Shaping a nanobody against a Variovorax transporter

The target is a transporter from Variovorax, and the sequence used here may be a single domain of it.

Target sequence: MNPDIQLRHDVFAQLNWDPAVNACDVDVCVENGVVTLRGEVADEAQRQAAERAARRTEGLTTLQNRLIVRDSAGLHTLTQRTA

The binding site spans a helix near the target's N terminus and the loop that follows. The binder is a nanobody of 126 residues, numbered sequentially rather than by an antibody scheme.

Starting nanobody: QVQLVESGGGLVQAGGSLRLSCAASGRTDSIDAYGWFRQAQGKEREFVATIYWSDGSTYYTNSVKGRFTISRDDATNTVYLQMNSLKPEDTAIYYCAAKVKDRDYDYSYPGKTIYWGQGTQVTVSS

Co-folded model of the target and the binder:
């Protein structure tokens, strides 16, 4: 199997089976051993949880966390978003 | 709303083989992946293998690659784990798991639904 494909699957397994992580809008890209997390999460705690989960992957050496926090994209100035 | 029943565990000598089965019932049409986990005495439950239902792609933790194979039978909603070349380190309770596709969550509680079976003991003697 292509090592980048295996590494992508390994990272997705860590995200998908970690109960602290909602990976609904998270994508994992792997090119030449470099793992990139991109997409959206609800808050910074989720962004950090996704990174911690991904870093548990065996064989991961380089991780770029490009996840965007949904709250940071709006005019929301409070500590949490209203539904 | 999903029940998972594991079977096929037992005692086997190192180098031997076992096949675990996980029969799924209930509202299984929302499940996007099945997996096997294991928990050795005194340790945390660890991931072993997963199969994604939509495309049949599989993933294994490194310690079981080349020895374990996850597979499925869509007609019976059953997931299998073929375990070959077993080692004493593989001794654990093996759990079948099923996850619903992650959904958008709304603020402070992420909400991930994972169903678990009751487990089946695998003991590998040296």
């Amino acid at each position: 199997m292509n090592p980048d494909i295996q590494l992508r699957h390994d990272v997705f397994a860590q995200l998908n089976w970690d109960p602290a992580v909602n990976a609904c809008d998270v994508d994992v890209c792997v090119e030449n051993g470099v793992v990139t997390l991109r997409g959206e999460v609800a808050d910074e705690a989720q962004r950090q949880a996704a990174e911690r989960a991904a870093r548990r992957t065996e064989g991961l050496t380089t991780l770029q966390n490009r996840l965007i926090v949904r709250d940071s994209a709006g005019l929301h100035t409070l500590t949490q978003r209203t539904a | 709303q999903v029940q998972l029943v594991e079977s096929g565990g037992g005692l086997v000598q190192a180098g031997g083989s076992l096949r675990l089965s996980c029969a799924a019932s209930g509202r299984t049409d929302s499940i996007d992946a099945y997996g096997w986990f294991r928990q050795a005495q005194g340790k945390e439950r660890e991931f072993v293998a997963t199969i994604y239902w939509s495309d049949g792609s599989t993933y294994y933790t490194n310690s079981v690659k080349g020895r374990f194979t996850i597979s499925r039978d869509d007609a019976t909603n059953t997931v299998y784990l073929q375990m070959n070349s077993l080692k004493p380190e593989d001794t654990a309770i093996y759990y079948c798991a099923a996850k619903v596709k992650d959904r958008d969550y709304d603020y402070s509680y992420p909400g991930k639904t994972i169903y678990w079976g009751q487990g089946t003991q695998v003991t590998v003697s040296s």

All structures here are computed models, and every binding outcome is a prediction drawn from them rather than a measurement.

At the start, the binder's Ala33, Phe37, Thr50, Ala97, Lys99 and Ile114 surround target Trp17, while its CDR3 runs along the target's loop. Each trial is compared with the parent, the best design so far, and substitutions are carried forward only when the variant replaces it.

Trial 1 makes Asp102→Leu and Lys112→Tyr in CDR3, and predicted affinity decreases. In the parent, Asp102 hydrogen-bonds to the backbone of target Ala23 and touches Cys24, while Lys112 bonds to the backbone of target Leu15, Asn16, Asp18 and Val21. The variant cannot be placed reliably. A lysine amine suits the carbonyls at a helix end, which tyrosine probably cannot engage as well, though either substitution could be responsible.

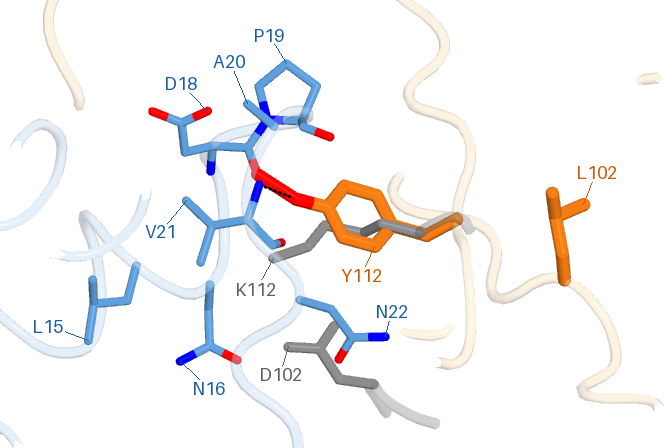
Lys112→Tyr and Asp102→Leu near target Leu15 through Asn22, with old side chains gray, new ones orange and target residues blue. Throughout, dashed lines are the polar contacts of just the one model drawn; some don't hold up in repeat predictions, and the text doesn't count them.

Trial 2 tries Lys99→Ile in CDR3, which leaves predicted affinity about the same. Isoleucine lies against target Asn16 and Trp17 as lysine does, suggesting that the charge is dispensable. The pose shifts, and the binder's Asp102 and Arg103 lose their contacts with the target's loop. The parent stays.

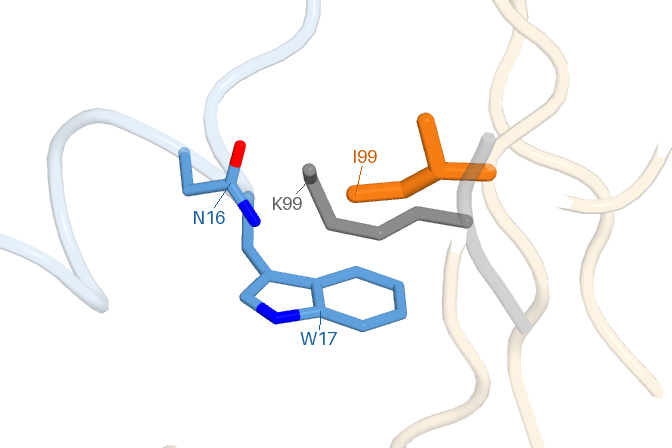
Lys99→Ile beside target Asn16 and Trp17.

Trial 3 combines Lys99→Ile with Lys101→Tyr, also in CDR3. Predicted affinity increases. Lys101 has no steady contact, whereas tyrosine rests against target Cys24. The pose shifts with the same losses as in trial 2, but the binder's Tyr109 now meets target Ala42 and its Pro110 meets Cys24. Since Ile99 alone is neutral, the gain likely comes from the new ring, perhaps helped by Ile99. Both substitutions enter the parent.

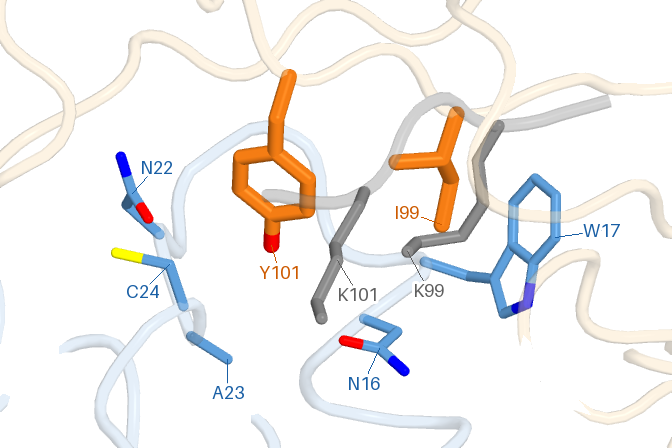
Lys99→Ile and Lys101→Tyr with target Asn16, Trp17, Asn22, Ala23 and Cys24.

Trial 4 introduces Tyr59→Arg in CDR2 and Tyr109→Asp in CDR3, and predicted affinity decreases sharply. The parent's tyrosines lie against target His9 and Ala42, respectively, and the variant has no dependable binding position. Charged groups, costly to strip of water, may be poor replacements for these rings, but the two effects cannot be separated.

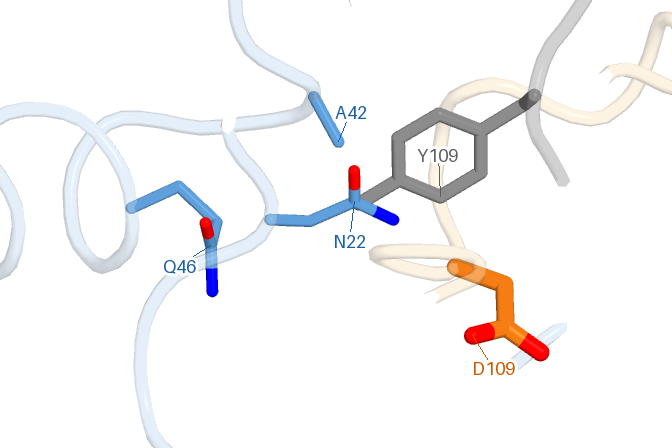
Tyr109→Asp, overlaid on the parent's pose, near target Asn22, Ala42 and Gln46.

Trial 5 pairs Gly35→Pro in CDR1 with Tyr109→Thr. The decrease in predicted affinity is large. Gly35 only grazes target Trp17, Tyr109 covers target Ala42, and the variant's placement is uncertain. Proline may distort the strand beneath Trp17, while threonine may be too short to stand in for the ring.

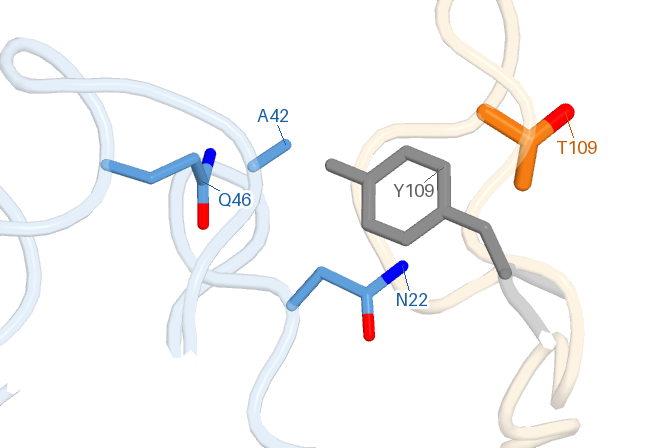
Tyr109→Thr, overlaid on the parent's pose, near target Asn22, Ala42 and Gln46.

In trial 6, CDR3 receives Ser108→Ala and Lys112→His, and predicted affinity decreases. No trustworthy complex emerges. Ser108 bonds to target Arg70 through its own backbone, which alanine could also do. Suspicion therefore falls on histidine, which is shorter than lysine and mostly uncharged, and so less suited to the target's backbone carbonyls.

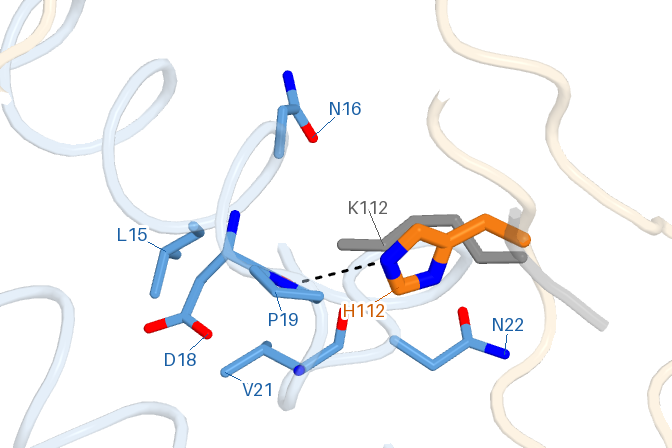
Lys112→His near target Leu15, Asn16, Asp18 and Val21.

Trial 7 makes Ile114→Ala in CDR3, and predicted affinity decreases. Isoleucine touches both Trp17 and Pro19 of the target, and with alanine the model no longer settles on a pose. This lone substitution suggests that nonpolar bulk is needed against those rings.

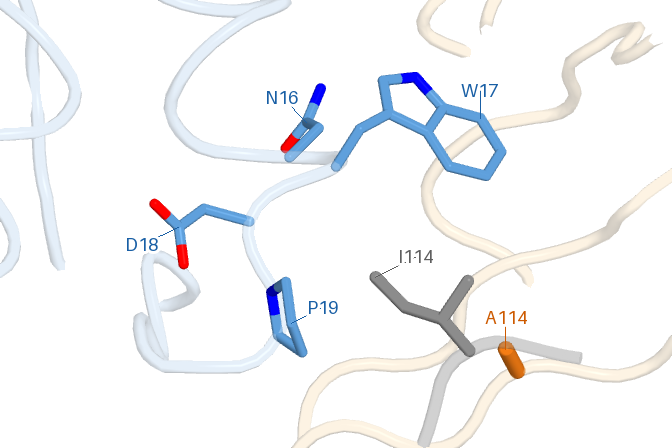
Ile114→Ala beside target Trp17 and Pro19.

With Ile99→Met and Tyr101→Leu in trial 8, predicted affinity decreases. The parent's residues contact target Asn16, Trp17 and Cys24, but the variant's contacts are uncertain. Position 99 accepts both lysine and isoleucine, so trading the flat, hydroxyl-bearing ring at 101 for leucine seems the likelier cause.

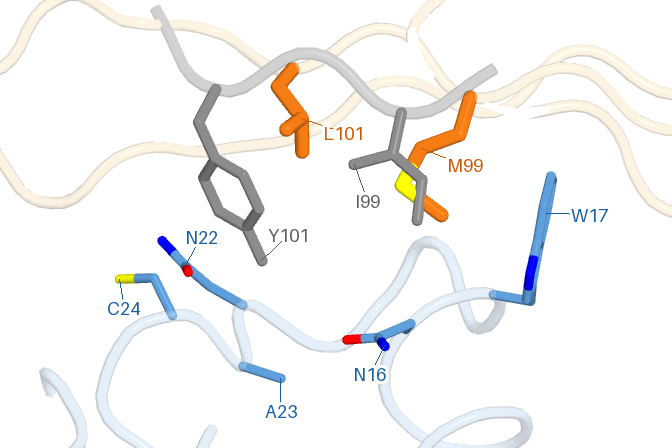
Ile99→Met and Tyr101→Leu with target Asn16, Trp17 and Asn22 through Cys24.

Trial 9 tests Tyr101→Ala with Lys112→Arg. Predicted affinity decreases steeply, and the binder finds no convincing position. Alanine removes the ring that touches target Cys24. Arginine keeps the positive charge, but its broad, flat tip may not fit the backbone niche that holds lysine's compact amine. Either could contribute.

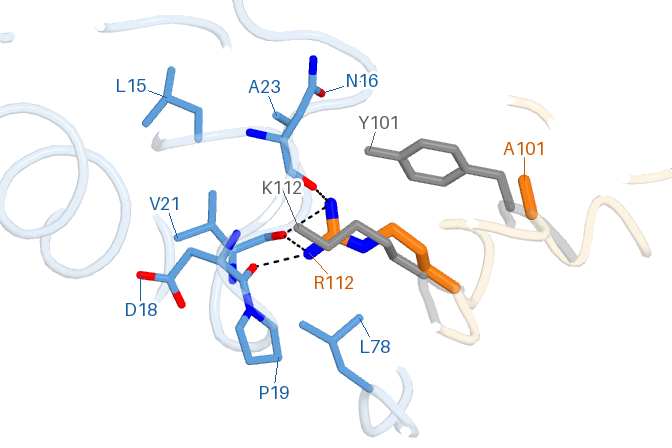
Lys112→Arg and Tyr101→Ala near target Leu15, Asn16, Asp18, Val21 and Ala23.

Trial 10 makes Tyr34→Phe in CDR1 and Tyr52→Phe in CDR2, with little change in predicted affinity. Either ring at 34 only brushes target Trp17. Position 52 gives up a hydrogen bond to target Asn16 and instead lies against Phe12, Ala13 and Asn16, possibly an even exchange. Neither substitution is kept.

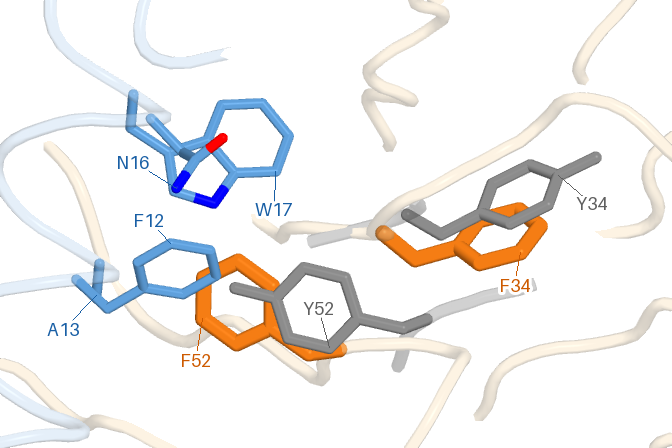
Tyr52→Phe and Tyr34→Phe near target Phe12, Ala13, Asn16 and Trp17.

After Ser108→Thr in trial 11, predicted affinity holds steady. Both residues bond to target Arg70 through their own backbone, so the extra methyl group appears to matter little. The parent retains serine.

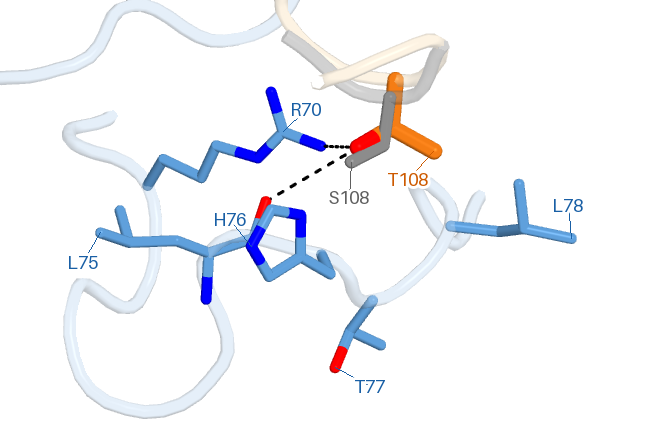
Ser108→Thr near target Arg70 and Leu75 through Leu78.

Trial 12 makes Ala33→Gln in CDR1, and predicted affinity increases. In this parent, alanine hardly reaches target Trp17, whereas glutamine lies against it. The longer side chain plausibly fills spare room beside the tryptophan. Gln33 joins the parent.

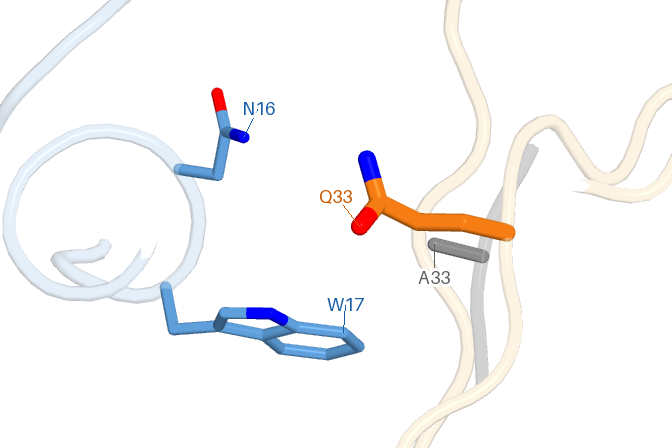
Ala33→Gln beside target Asn16 and Trp17.

Trial 13 brings together Ile99→Lys and Tyr101→Leu, and predicted affinity decreases greatly. The parent's contacts with target Asn16, Trp17 and Cys24 give way to an unresolved pose. Leu101 is shared with trial 8, again suggesting that it is a poor substitute for tyrosine, although Lys99 may add to the loss in this background.

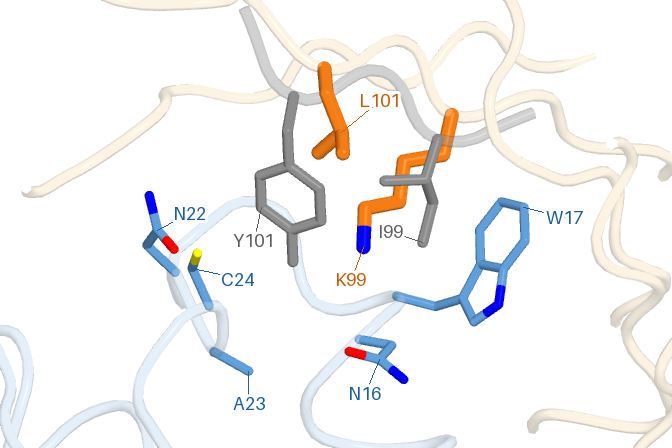
Ile99→Lys and Tyr101→Leu with target Asn16, Trp17 and Asn22 through Cys24.

Trial 14 introduces Gly35→Thr and Tyr109→Ile. Predicted affinity decreases by a wide margin, and the modeled placement is unreliable. In this parent, Tyr109 touches target Asn22, Cys24, Ala42 and Arg70 and bonds to the Ala42 backbone, a bond isoleucine's side chain cannot make. Threonine at 35 may also crowd target Trp17. Neither position is changed alone, so the cause stays open.

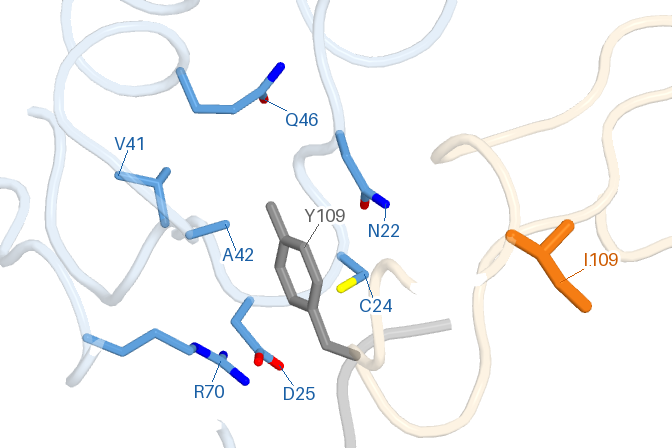
Tyr109→Ile, overlaid on the parent's pose, near target Asn22, Cys24, Ala42 and Arg70.

Trial 15 tries Gly111→Glu in CDR3, leaving predicted affinity essentially unchanged. Both residues merely skim target Asn22. The binder's Lys112 loses its bond to the backbone of target Leu15, apparently at little cost. Glycine stays.

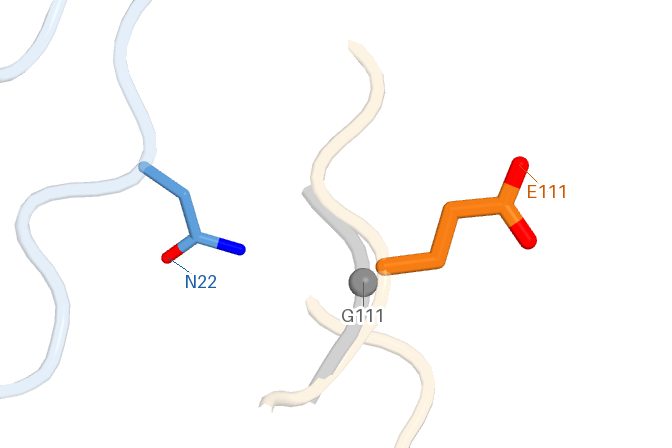
Gly111→Glu beside target Asn22.

Trial 16 combines Trp53→Glu in CDR2 with Ala98→Ser in CDR3, and predicted affinity is much as before. Position 53 has no lasting target contact with either residue, and 98 only grazes target Trp17, which may explain the indifference. Neither substitution is carried forward.

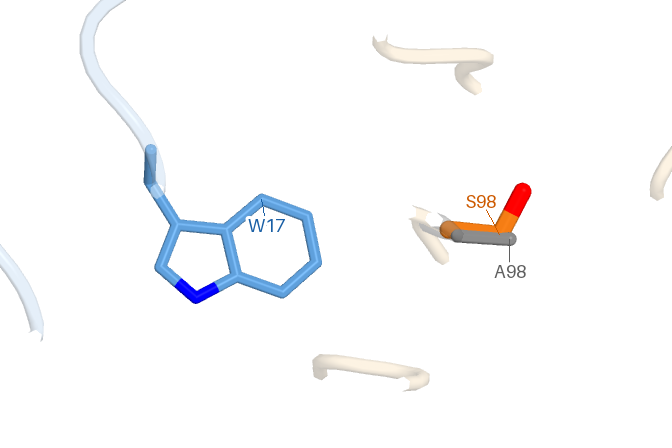
Ala98→Ser near target Trp17.

In trial 17, Ala98→Phe decreases predicted affinity. Phenylalanine makes as little contact with target Trp17 as alanine does, and the binder's Gln33 even gains a hydrogen bond to it. The contacts do not explain the loss. Since serine is tolerated, the bulky ring may disturb the nanobody's own packing.

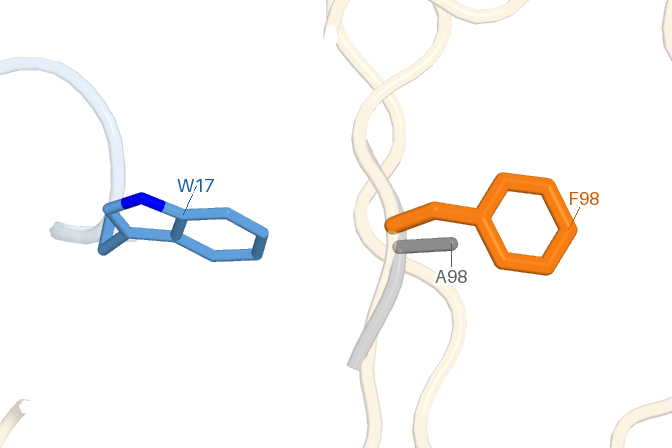
Ala98→Phe near target Trp17.

Trial 18 makes Gln33→Leu and Tyr52→Lys, and predicted affinity increases. Leucine touches target Phe12 and Asn16, whereas glutamine rests on Trp17. Tyr52, by now only brushing target Asn16, gives way to a lysine with no steady contact. The binder's Thr50 gains contact with target Phe12 and Trp17 and hydrogen-bonds to the latter, while Tyr109 leaves target Cys24 and Lys112 loses its bond to target Leu15. A better nonpolar fit along the helix is plausible, but neither substitution can be credited alone. Both enter the parent.

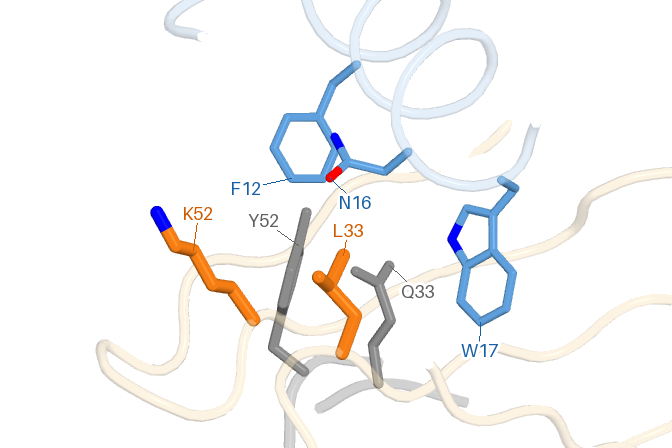
Gln33→Leu and Tyr52→Lys near target Phe12, Asn16 and Trp17.

Trial 19 tests Thr50→His in CDR2. Predicted affinity decreases sharply. Histidine keeps threonine's contacts with target Phe12 and Trp17, including the hydrogen bond, and adds Ala13. However, the binder's Tyr59 loses target Phe12, and its Tyr60 loses a backbone bond to target Gln6. The larger ring may push this face away from the helix, so a local gain in contact can cost more elsewhere.

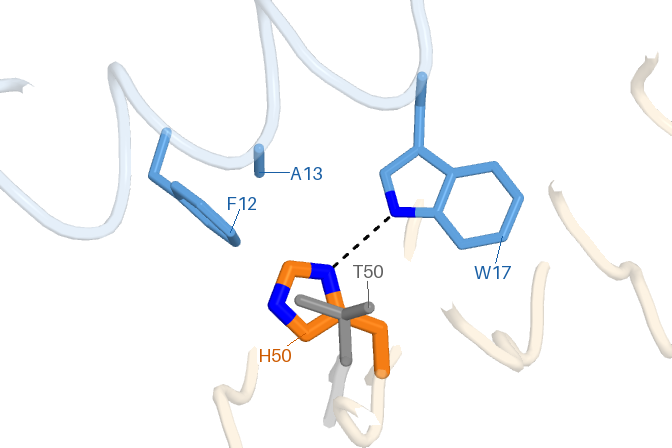
Thr50→His beside target Phe12, Ala13 and Trp17.

The best design overall is the variant from trial 18, carrying Ala33→Leu, Tyr52→Lys, Lys99→Ile and Lys101→Tyr relative to the start. Its predicted affinity is far higher than the starting nanobody's, and its interface is modeled with confidence.

Final nanobody: QVQLVESGGGLVQAGGSLRLSCAASGRTDSIDLYGWFRQAQGKEREFVATIKWSDGSTYYTNSVKGRFTISRDDATNTVYLQMNSLKPEDTAIYYCAAIVYDRDYDYSYPGKTIYWGQGTQVTVSS

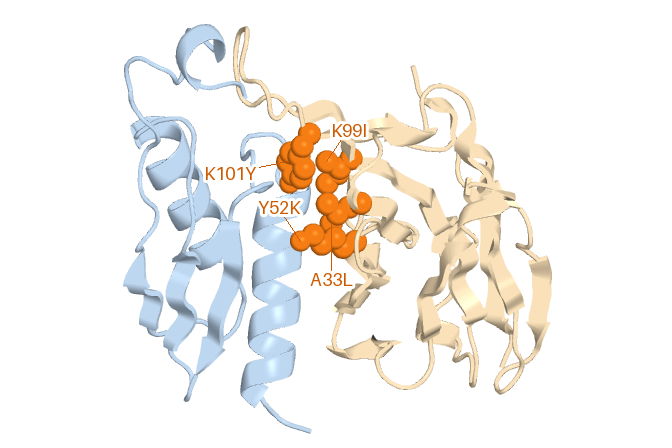
The whole final complex, with the target pale blue, the binder pale orange and side chains that differ from the start as orange spheres.

The predictions favor a snug, largely nonpolar pocket for target Trp17, lined by the binder's Phe37, Phe47, Ala97, Ile99 and Ile114, with compact Thr50 supplying a hydrogen bond. Position 33 appears to benefit from more reach than alanine offers, and leucine there meets target Phe12 and Asn16. Further along the helix, the binder's Tyr59 covers target His9 and Phe12, while Tyr60, Asn62 and Lys65 engage target Gln6.

At the helix end and in the loop, the modeled target rewards backbone hydrogen bonds. The binder's Lys112 bonds to the backbone of target Asn16, Asp18 and Val21, and the binder's own backbone at Pro110 and Gly111 bonds to target Asn22. Tyrosine suits binder position 101, where it lies along target Asn22 through Cys24 and bonds to Asn16 and the Ala23 backbone.

The predictions argue against shrinking the binder's Ile114 or placing histidine at 50 or phenylalanine at 98. They also favor keeping Gly35, Tyr101, Tyr109 and Lys112, although those losses all come from paired substitutions, and Tyr109 is not among the main contacts in the final model. Binder positions 34, 52, 53, 108 and 111 accept the changes tried with no evident predicted cost.